# An antibody Fv against an IclR-type helix-turn-helix protein

The surface covered by the antibody centred on a helix of an HTH IclR-type domain-containing protein from Sphingomonas and extended over nearby loops and the amino-terminal region. All structures and outcomes described here were computed, not measured.

Target: MLPKELFAEPGWDLLLELFVADSNGHRLTARDVSDRANIPPTVLSRWLIHLTEIGFIVGDGDGNLDDLLTLSGKALDSIESVMSKANDLREAVS

Starting Fv: VH: EVQLQQSGADLVKPGASVKLSCTASGFTISHYIMHWVKQRPEQGLEWIGRIVPSVGTAKYDPKFQGKATITTDTSSNTAYLQLSSLTSEDTAVYYCASDIHEENELSTYWGQGTSVTVSS VL: DIQMTQSPASLSASVGETVTITCRASGNIDDLLAWYQQKQGKSPQLLVYSASSLADGVPSRFSGSGSGTQYSLKINSLQPEDFGSYYCQHDGINLITFGGGTKLEIK

Backbone model:
């Protein structure tokens, strides 16, 4: 289950950027995410601290913005679960 | 209104321990990161460490490893700094701080500071 | 680990002058650089984050700039309330490090 605070911007946007890139066989750096999502570096760093501590992201290297970010299996499962529930609600209404 | 209210001044003896508190109002600490900062008299700011209250894990500057212990009680919306084996080098003002990082903006709030004096 | 070298350590200036304070990092810090103001007897206050983003409520006479290892805080047209101490801070993912500080005093 995704923590409630991760549905707030920019945390969710960050996760979605990484999820979409991963689905297309790509990896993004923290700098790539900052540029793509218009997230100031410091704001991004605070979210990365959170996501790393809850085990959603594995950063590699020196802990700087040029490190590639990897979603963990826990993160992928959690994001897919949220997406599946959203789709189920849409179908139930239709 | 966001506030961080710190515990009152302490006068302590060398070798003792002290536990400082920092209680937040106007926001929930489990959504953010809490920091502790030291400032010796007429000296600059030194980062002690931070804690992610939602997980309870803390990281420290190497200079404070073994000296400082940061904890939280999310039910009381309070962060704590414990300092052990006090010496005169620990005489300082100690601040707590939190970053509010929502809506692609950063706001930082600081407590009023707690003065700790270590004297014989 | 990143070390921050802030200069000058002290600076005397008159109201209305423009001053610049600099901060050098021992390695690239990727704009993870903040500036704080601390008035005598008060808690620090955030002025700038992400090298150049002005914190809410901070007057536009303050501006941050720089990249890589070299960063600056500029204060245009100093006001009486601007005198005090200033600190840069590398607010990195692994560690946070303050610069040594700059005392800005009235000339």
């Amino acid at each position: 289950m995704l923590p409630k605070e991760l549905f707030a911007e920019p945390g969710w946007d960050l996760l979605l950027e990484l999820f979409v890139a991963d689905s297309n066989g790509h990896r993004l750096t923290a700098r790539d995410v900052s540029d793509r999502a218009n997230i100031p570096p410091t704001v991004l760093s605070r979210w990365l601290i959170h996501l790393t501590e809850i085990g959603f992201i594995v950063g590699d290297g020196d802990g700087n913005l040029d490190d590639l970010l990897t979603l963990s299996g826990k993160a992928l499962d959690s994001i897919e679960s949220v997406m599946s529930k959203a789709n189920d609600l849409r179908e139930a209404v239709s | 209104e966001v506030q961080l209210q710190q515990s009152g001044a302490d006068l302590v003896k060398p070798g003792a321990s002290v536990k400082l508190s920092c209680t937040a109002s106007g926001f929930t600490i489990s959504h953010y990161i809490m920091h502790w900062v030291k400032q010796r008299p007429e000296q600059g700011l030194e980062w002690i460490g931070r804690i992610v209250p939602s997980v309870g894990t803390a990281k420290y500057d190497p200079k404070f490893q073994g000296k400082a212990t940061i904890t939280t009680d999310t039910s009381s919306n309070t962060a704590y700094l414990q300092l052990s084996s006090l010496t005169s080098e620990d005489t300082a003002v100690y601040y707590c701080a939190s970053d509010i990082h929502e809506e692609n903006e950063l706001s930082t709030y600081w407590g009023q500071g707690t003065s700790v004096t270590v004297s014989s | 680990d990143i070390q921050m070298t802030q200069s000058p350590a002290s600076l005397s200036a008159s109201v209305g002058e423009t001053v610049t304070i600099t901060c050098r990092a021992s390695g690239n810090i990727d704009d993870l650089l903040a500036w704080y103001q601390q008035k005598q007897g008060k808690s620090p206050q955030l002025l700038v984050y992400s090298a150049s983003s002005l914190a809410d409520g901070v007057p536009s006479r303050f501006s941050g700039s720089g990249s890589g290892t070299q960063y600056s805080l500029k204060i245009n047209s100093l006001q009486p309330e601007d005198f005090g101490s200033y600190y840069c801070q590398h607010d990195g993912i692994n560690l946070i490090t303050f610069g040594g500080g700059t005392k800005l005093e009235i000339k």

Numbering is sequential along each chain. Antibody residues are marked heavy or light, and unmarked residues belong to the target. Each candidate was made from, and compared with, the best design so far, called the incumbent.

## Candidate 1

Heavy Y32H + R50Y + N104I altered all three heavy-chain CDRs. Heavy Tyr32 had grazed His50, heavy Arg50 had formed a salt bridge with Glu53, and heavy Asn104 had touched Pro10, Ile39 and Pro40 while hydrogen-bonding to the Asn38 backbone.

The variant showed poorer predicted binding and was dropped. No reliable pose emerged, although the lost charge pairing was a plausible cause.

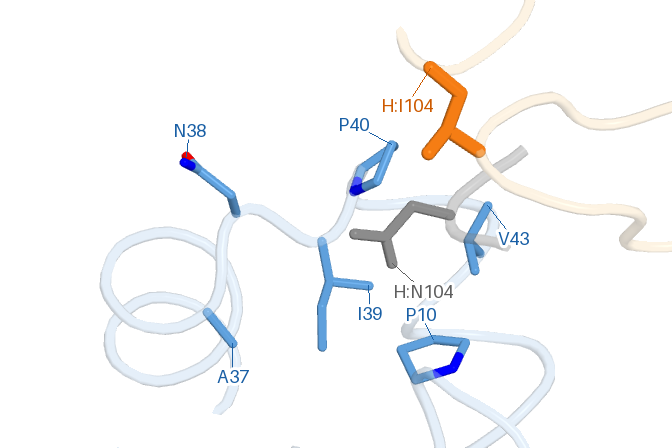
Heavy N104I is overlaid on the earlier pose, with the old side chain gray, the new one orange, and target residues including Pro10, Asn38 and Pro40 blue. Here and below, any dashes link polar atoms that lie close in one sampled model; some don't hold up in repeat predictions, and the text doesn't count them.

## Candidate 2

Light D30Y replaced a CDR-L1 aspartate that paired with Arg31, touched Leu65 and bonded to its backbone, but lay near the like-charged Asp66.

This variant was predicted to bind about equally well, and the incumbent stayed. The tyrosine lay against Asn64, Leu65 and Asp66 and hydrogen-bonded to Asp66, perhaps offsetting the lost salt bridge.

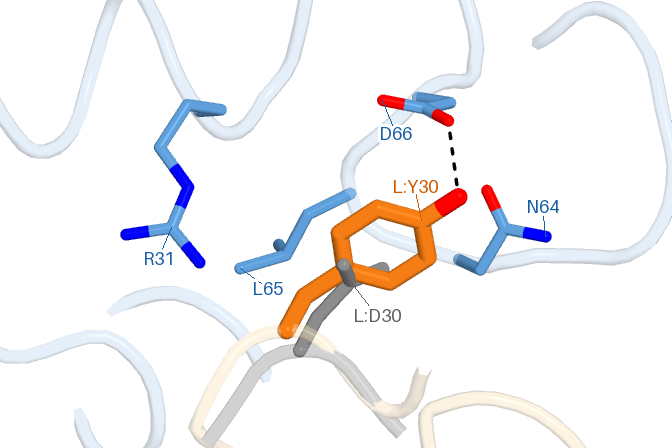
Light D30Y is shown with Arg31, Asn64, Leu65 and Asp66.

## Candidate 3

Heavy H101Y + light I93L changed both third CDRs. Heavy His101 had rested against Arg46 and Trp47, its backbone bonding to the latter; light Ile93 had touched Ser45, Leu48, Ile49 and Gly63.

The prediction classed the pair as affinity-enhancing, and it became the incumbent. The tyrosine kept the histidine's contacts and added a hydrogen bond to His50, while the leucine gave up Ile49, which heavy Arg50 now met. Tyrosine's longer reach may have helped, but neither substitution was tested alone.

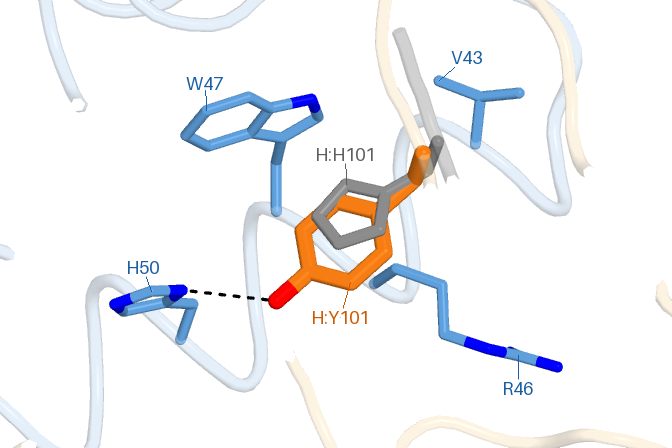
Heavy H101Y is shown with Val43, Arg46, Trp47 and His50.

## Candidate 4

Heavy Y101L + heavy E103D + light L93I removed the new tyrosine, shortened a CDR-H3 glutamate that bonded backbone to backbone with Glu9, and restored the isoleucine beside Ser45.

The binder bearing them underperformed the incumbent in prediction. Heavy Leu101 touched Val43, Arg46 and Trp47 without either hydrogen bond, heavy Asp103 made no lasting contact, and light Ile93 missed Leu48. Any of these losses could have contributed.

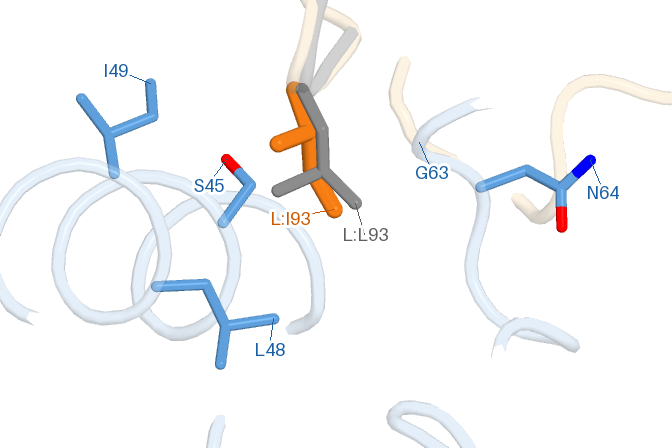
Light L93I is shown with Ser45, Leu48, Ile49 and Gly63.

## Candidate 5

Heavy V52Y + light L93I enlarged a CDR-H2 valine resting against Glu53 and replaced the leucine touching Ser45, Leu48 and Gly63.

Predicted binding went down, and neither substitution was kept. The tyrosine touched Glu53 and bonded to His50, and the isoleucine exchanged Leu48 for Ile49. Light Asp91 gained a bond to Thr42, but packing lost elsewhere against Glu5, Arg46 and Ile54 may have outweighed the gains.

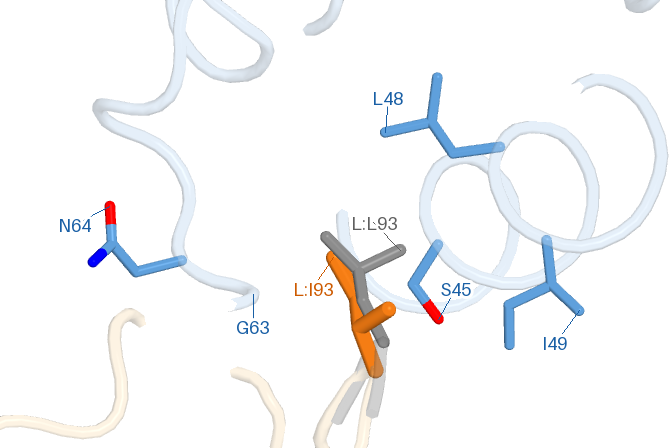
Light L93I is shown among Ser45, Leu48, Ile49 and Gly63.

## Candidate 6

Heavy V52Y alone replaced the valine beside Glu53.

It pushed predicted binding downward. The His50 hydrogen bond formed again, yet heavy Val55 again lost Ile54, and light Asp91 its packing against Arg46. The bulky ring probably disturbed the neighbouring fit by more than its new bond repaid.

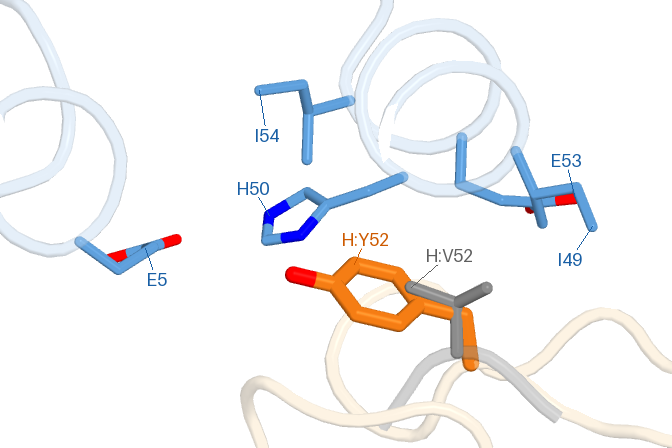
Heavy V52Y is shown with His50, Glu53 and Ile54.

## Candidate 7

Heavy Y101K + E103T replaced the ring contacting Arg46, Trp47 and His50 and the glutamate whose backbone met Glu9.

The variant showed far poorer predicted binding and had no dependable pose. Lysine plausibly sacrificed aromatic packing while bringing positive charge close to Arg46, although the threonine's share was unknown.

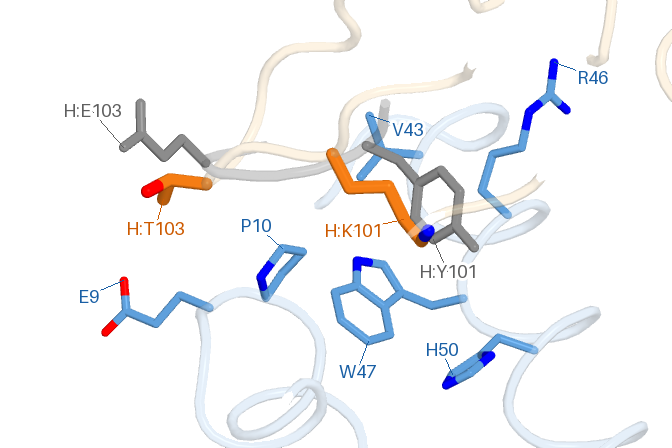
Heavy Y101K + E103T is shown with Glu9, Arg46, Trp47 and His50.

## Candidate 8

Heavy Y32N + V55L changed a CDR-H1 tyrosine that skimmed His50 and a CDR-H2 valine seated against Glu53 and Ile54.

This variant was expected to bind much worse, and it could not be placed reliably. The modest original contacts did not explain so large a loss.

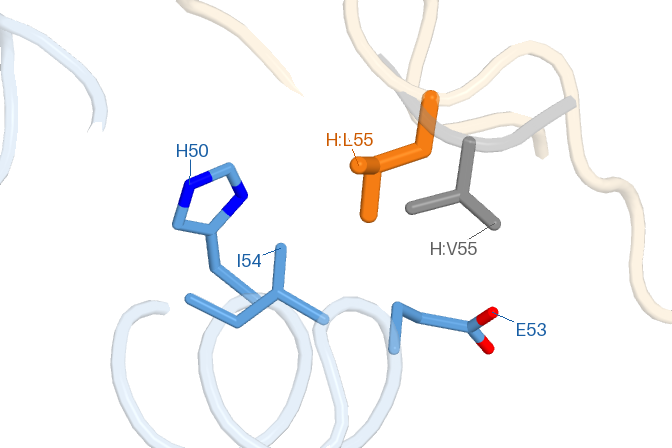
Heavy V55L is shown with His50, Glu53 and Ile54.

## Candidate 9

Heavy S30Y + heavy D99I + light D30A replaced a serine at the edge of His50 and two aspartates, paired respectively with Arg46 and Arg31.

The prediction classed the set as strongly affinity-reducing, with no settled pose. Removing a countercharge from the central Arg46 was a likely cost, since candidate 2 had tolerated losing the Arg31 bridge.

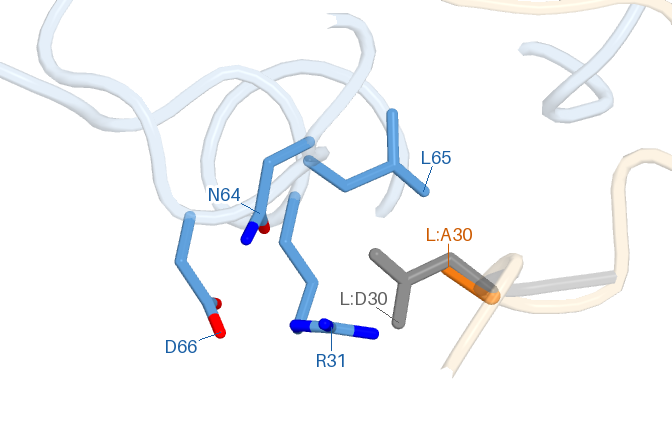
Light D30A is overlaid on the earlier pose beside Arg31, Leu65 and Asp66.

## Candidate 10

Heavy S30K + heavy Y101K + light S50R introduced basic side chains. Heavy Ser30 had grazed His50, heavy Tyr101 had engaged Arg46, Trp47 and His50, and light Ser50 in CDR-L2 had hydrogen-bonded to Thr42.

The binder bearing them fell far below the incumbent in prediction. No trustworthy pose was found; repulsion from Arg46 and crowding at Thr42 were both possible.

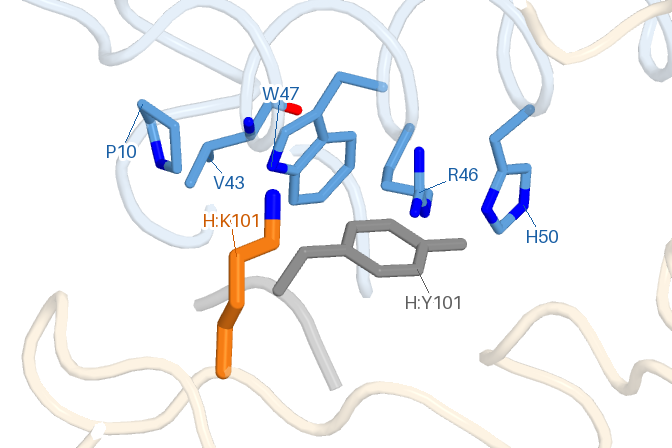
Heavy Y101K is overlaid on the earlier pose beside Arg46, Trp47 and His50.

## Candidate 11

Heavy D99A + heavy N104S + light L32Y changed the aspartate paired with Arg46, the asparagine meeting Pro10 and Asn38, and a leucine lying against Pro41.

Predicted binding dropped steeply, leaving the pose uncertain. As in candidate 9, suspicion fell on the loss of heavy Asp99, though neither candidate isolated it.

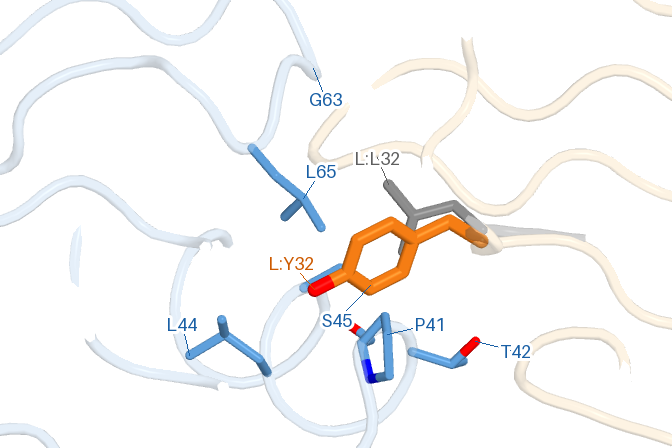
Light L32Y is overlaid on the earlier pose beside Pro41, Ser45 and Leu65.

## Candidate 12

Heavy I33R + heavy L106F + light L93Q replaced three aliphatic residues. Heavy Ile33 had leaned on Arg46 and Ile49, heavy Leu106 had brushed Thr42, Val43 and Arg46, and light Leu93 had touched Ser45, Leu48 and Gly63.

Together they drove predicted binding sharply downward, without a credible pose. Charged or polar groups probably suited the nonpolar patch at Leu48 and Ile49 poorly.

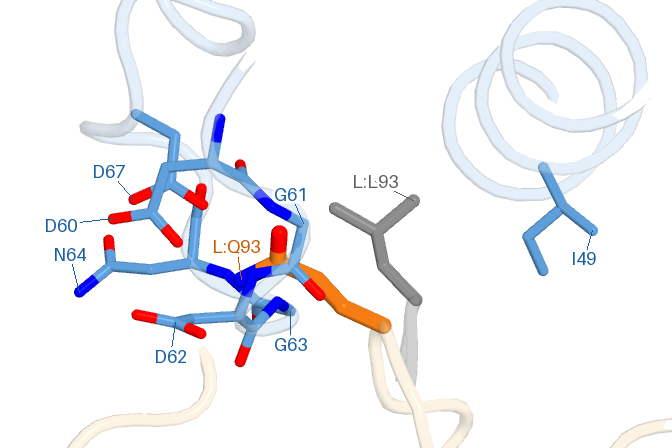
Light L93Q is overlaid on the earlier pose beside Ile49, Asp62 and Gly63.

## Candidate 13

Light D30T replaced the aspartate that engaged Arg31 and Leu65.

The variant showed better predicted binding and became the incumbent. Threonine surrendered the salt bridge, kept the Leu65 contacts and also touched Asn64. Elsewhere, heavy Val52 and heavy Ser54 engaged His50, and light Leu93 bonded backbone to backbone with Gly63. A small, neutral, polar residue may have let this acidic target loop settle better than aspartate or tyrosine had.

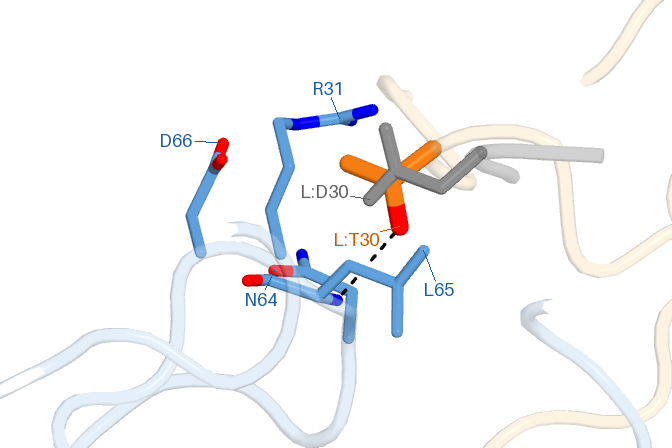
Light D30T is shown with Arg31, Asn64, Leu65 and Asp66.

## Candidate 14

Light N28Q + L32G + N94L changed a leucine contacting Pro41, Asn64 and Leu65 and two asparagines that lightly touched the loop from Asp62 to Asp66.

This variant was predicted to bind far worse and gave no reliable pose. Glycine may have left a cavity and loosened CDR-L1, though its effect was not separated from the others.

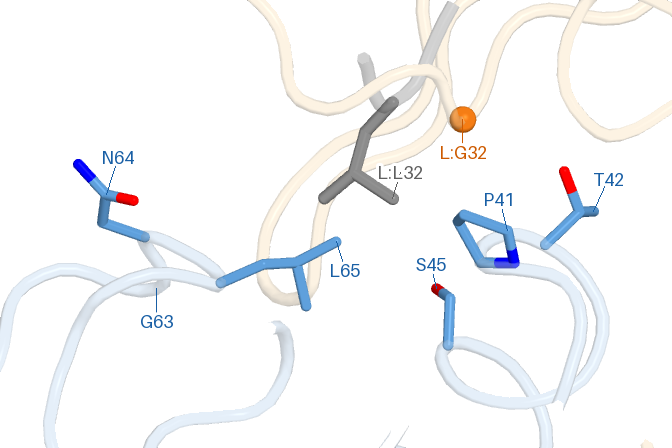
Light L32G is shown with Pro41, Asn64 and Leu65.

## Candidate 15

Heavy H31N + heavy N104Y + light S50I altered three loops. Heavy His31 had grazed His50, heavy Asn104 had met Asn38, Ile39 and Pro40, and light Ser50 had touched Pro41 and hydrogen-bonded to Thr42.

The binder bearing them outperformed the incumbent in prediction and replaced it. The tyrosine spread across Glu9, Pro10 and Asn38 to Pro40 and bonded to Asp13. The isoleucine covered Pro41 and Thr42 without the serine's bonds, while heavy Asn31 remained marginal. Heavy Leu106 closed on Arg46 and the light Asn28 backbone bonded to Asn64, but light Leu32 left Pro41. Broader packing probably helped, although no single substitution could be credited.

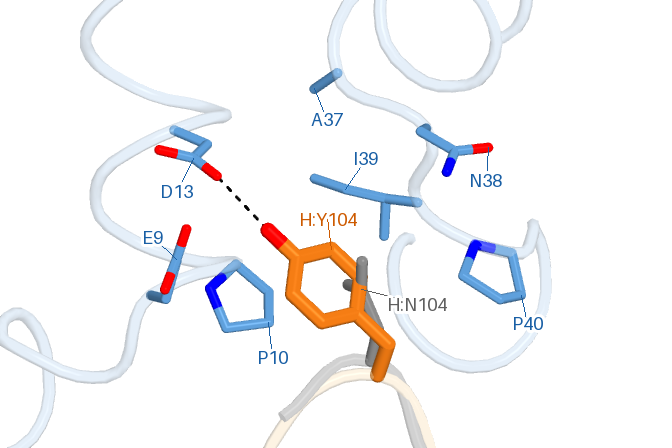
Heavy N104Y is shown with Glu9, Pro10, Asp13 and Pro40.

## Candidate 16

Heavy Y104F removed the hydroxyl from the tyrosine bonded to Asp13.

Predicted binding stayed about level, and the tyrosine was retained. Phenylalanine lost Glu9 and Asp13 but still covered Pro10 and Asn38 to Pro40, suggesting that the ring mattered more than the hydrogen bond.

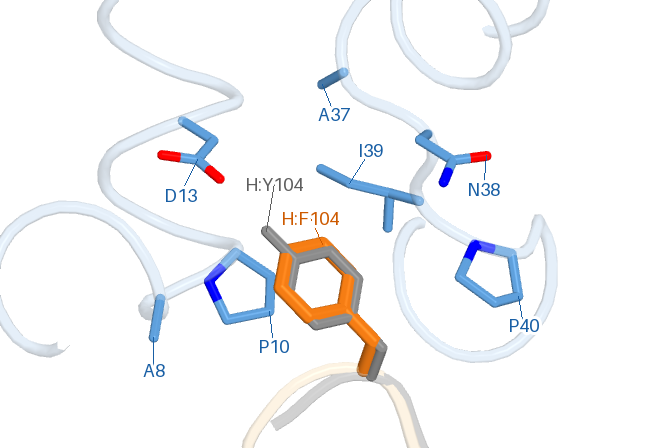
Heavy Y104F is shown with Pro10, Asp13, Ile39 and Pro40.

## The final design and the target's preferences

Candidate 15 was the best overall and was predicted to bind far better than the starting Fv. It carried heavy H31N + H101Y + N104Y and light D30T + S50I + I93L.

Final Fv: VH: EVQLQQSGADLVKPGASVKLSCTASGFTISNYIMHWVKQRPEQGLEWIGRIVPSVGTAKYDPKFQGKATITTDTSSNTAYLQLSSLTSEDTAVYYCASDIYEEYELSTYWGQGTSVTVSS VL: DIQMTQSPASLSASVGETVTITCRASGNITDLLAWYQQKQGKSPQLLVYIASSLADGVPSRFSGSGSGTQYSLKINSLQPEDFGSYYCQHDGLNLITFGGGTKLEIK

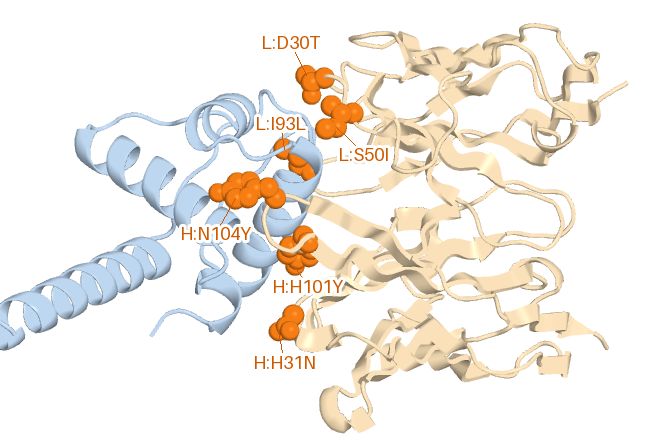
The final complex is shown with the target pale blue, the antibody pale orange and the substituted side chains as orange spheres.

The predictions favored designs that kept the central helix's charges paired: heavy Asp99 and light Asp91 with Arg46, and heavy Arg50 with Glu53. Around these they favored tyrosine at heavy 101, reaching Trp47 and His50, and an aromatic ring at heavy 104, against Pro10 and Pro40. Aliphatic side chains at heavy 33, 52, 55 and 106 and light 32, 50 and 93 supplied packing, and a small neutral threonine at light 30 suited the loop around Leu65.

The predictions disfavored a bulky tyrosine at heavy 52, despite its added hydrogen bond. They also disfavored combinations that removed heavy Asp99, placed positive charge near Arg46, or stripped nonpolar side chains from the interface, although the individual costs within those combinations remained inferences.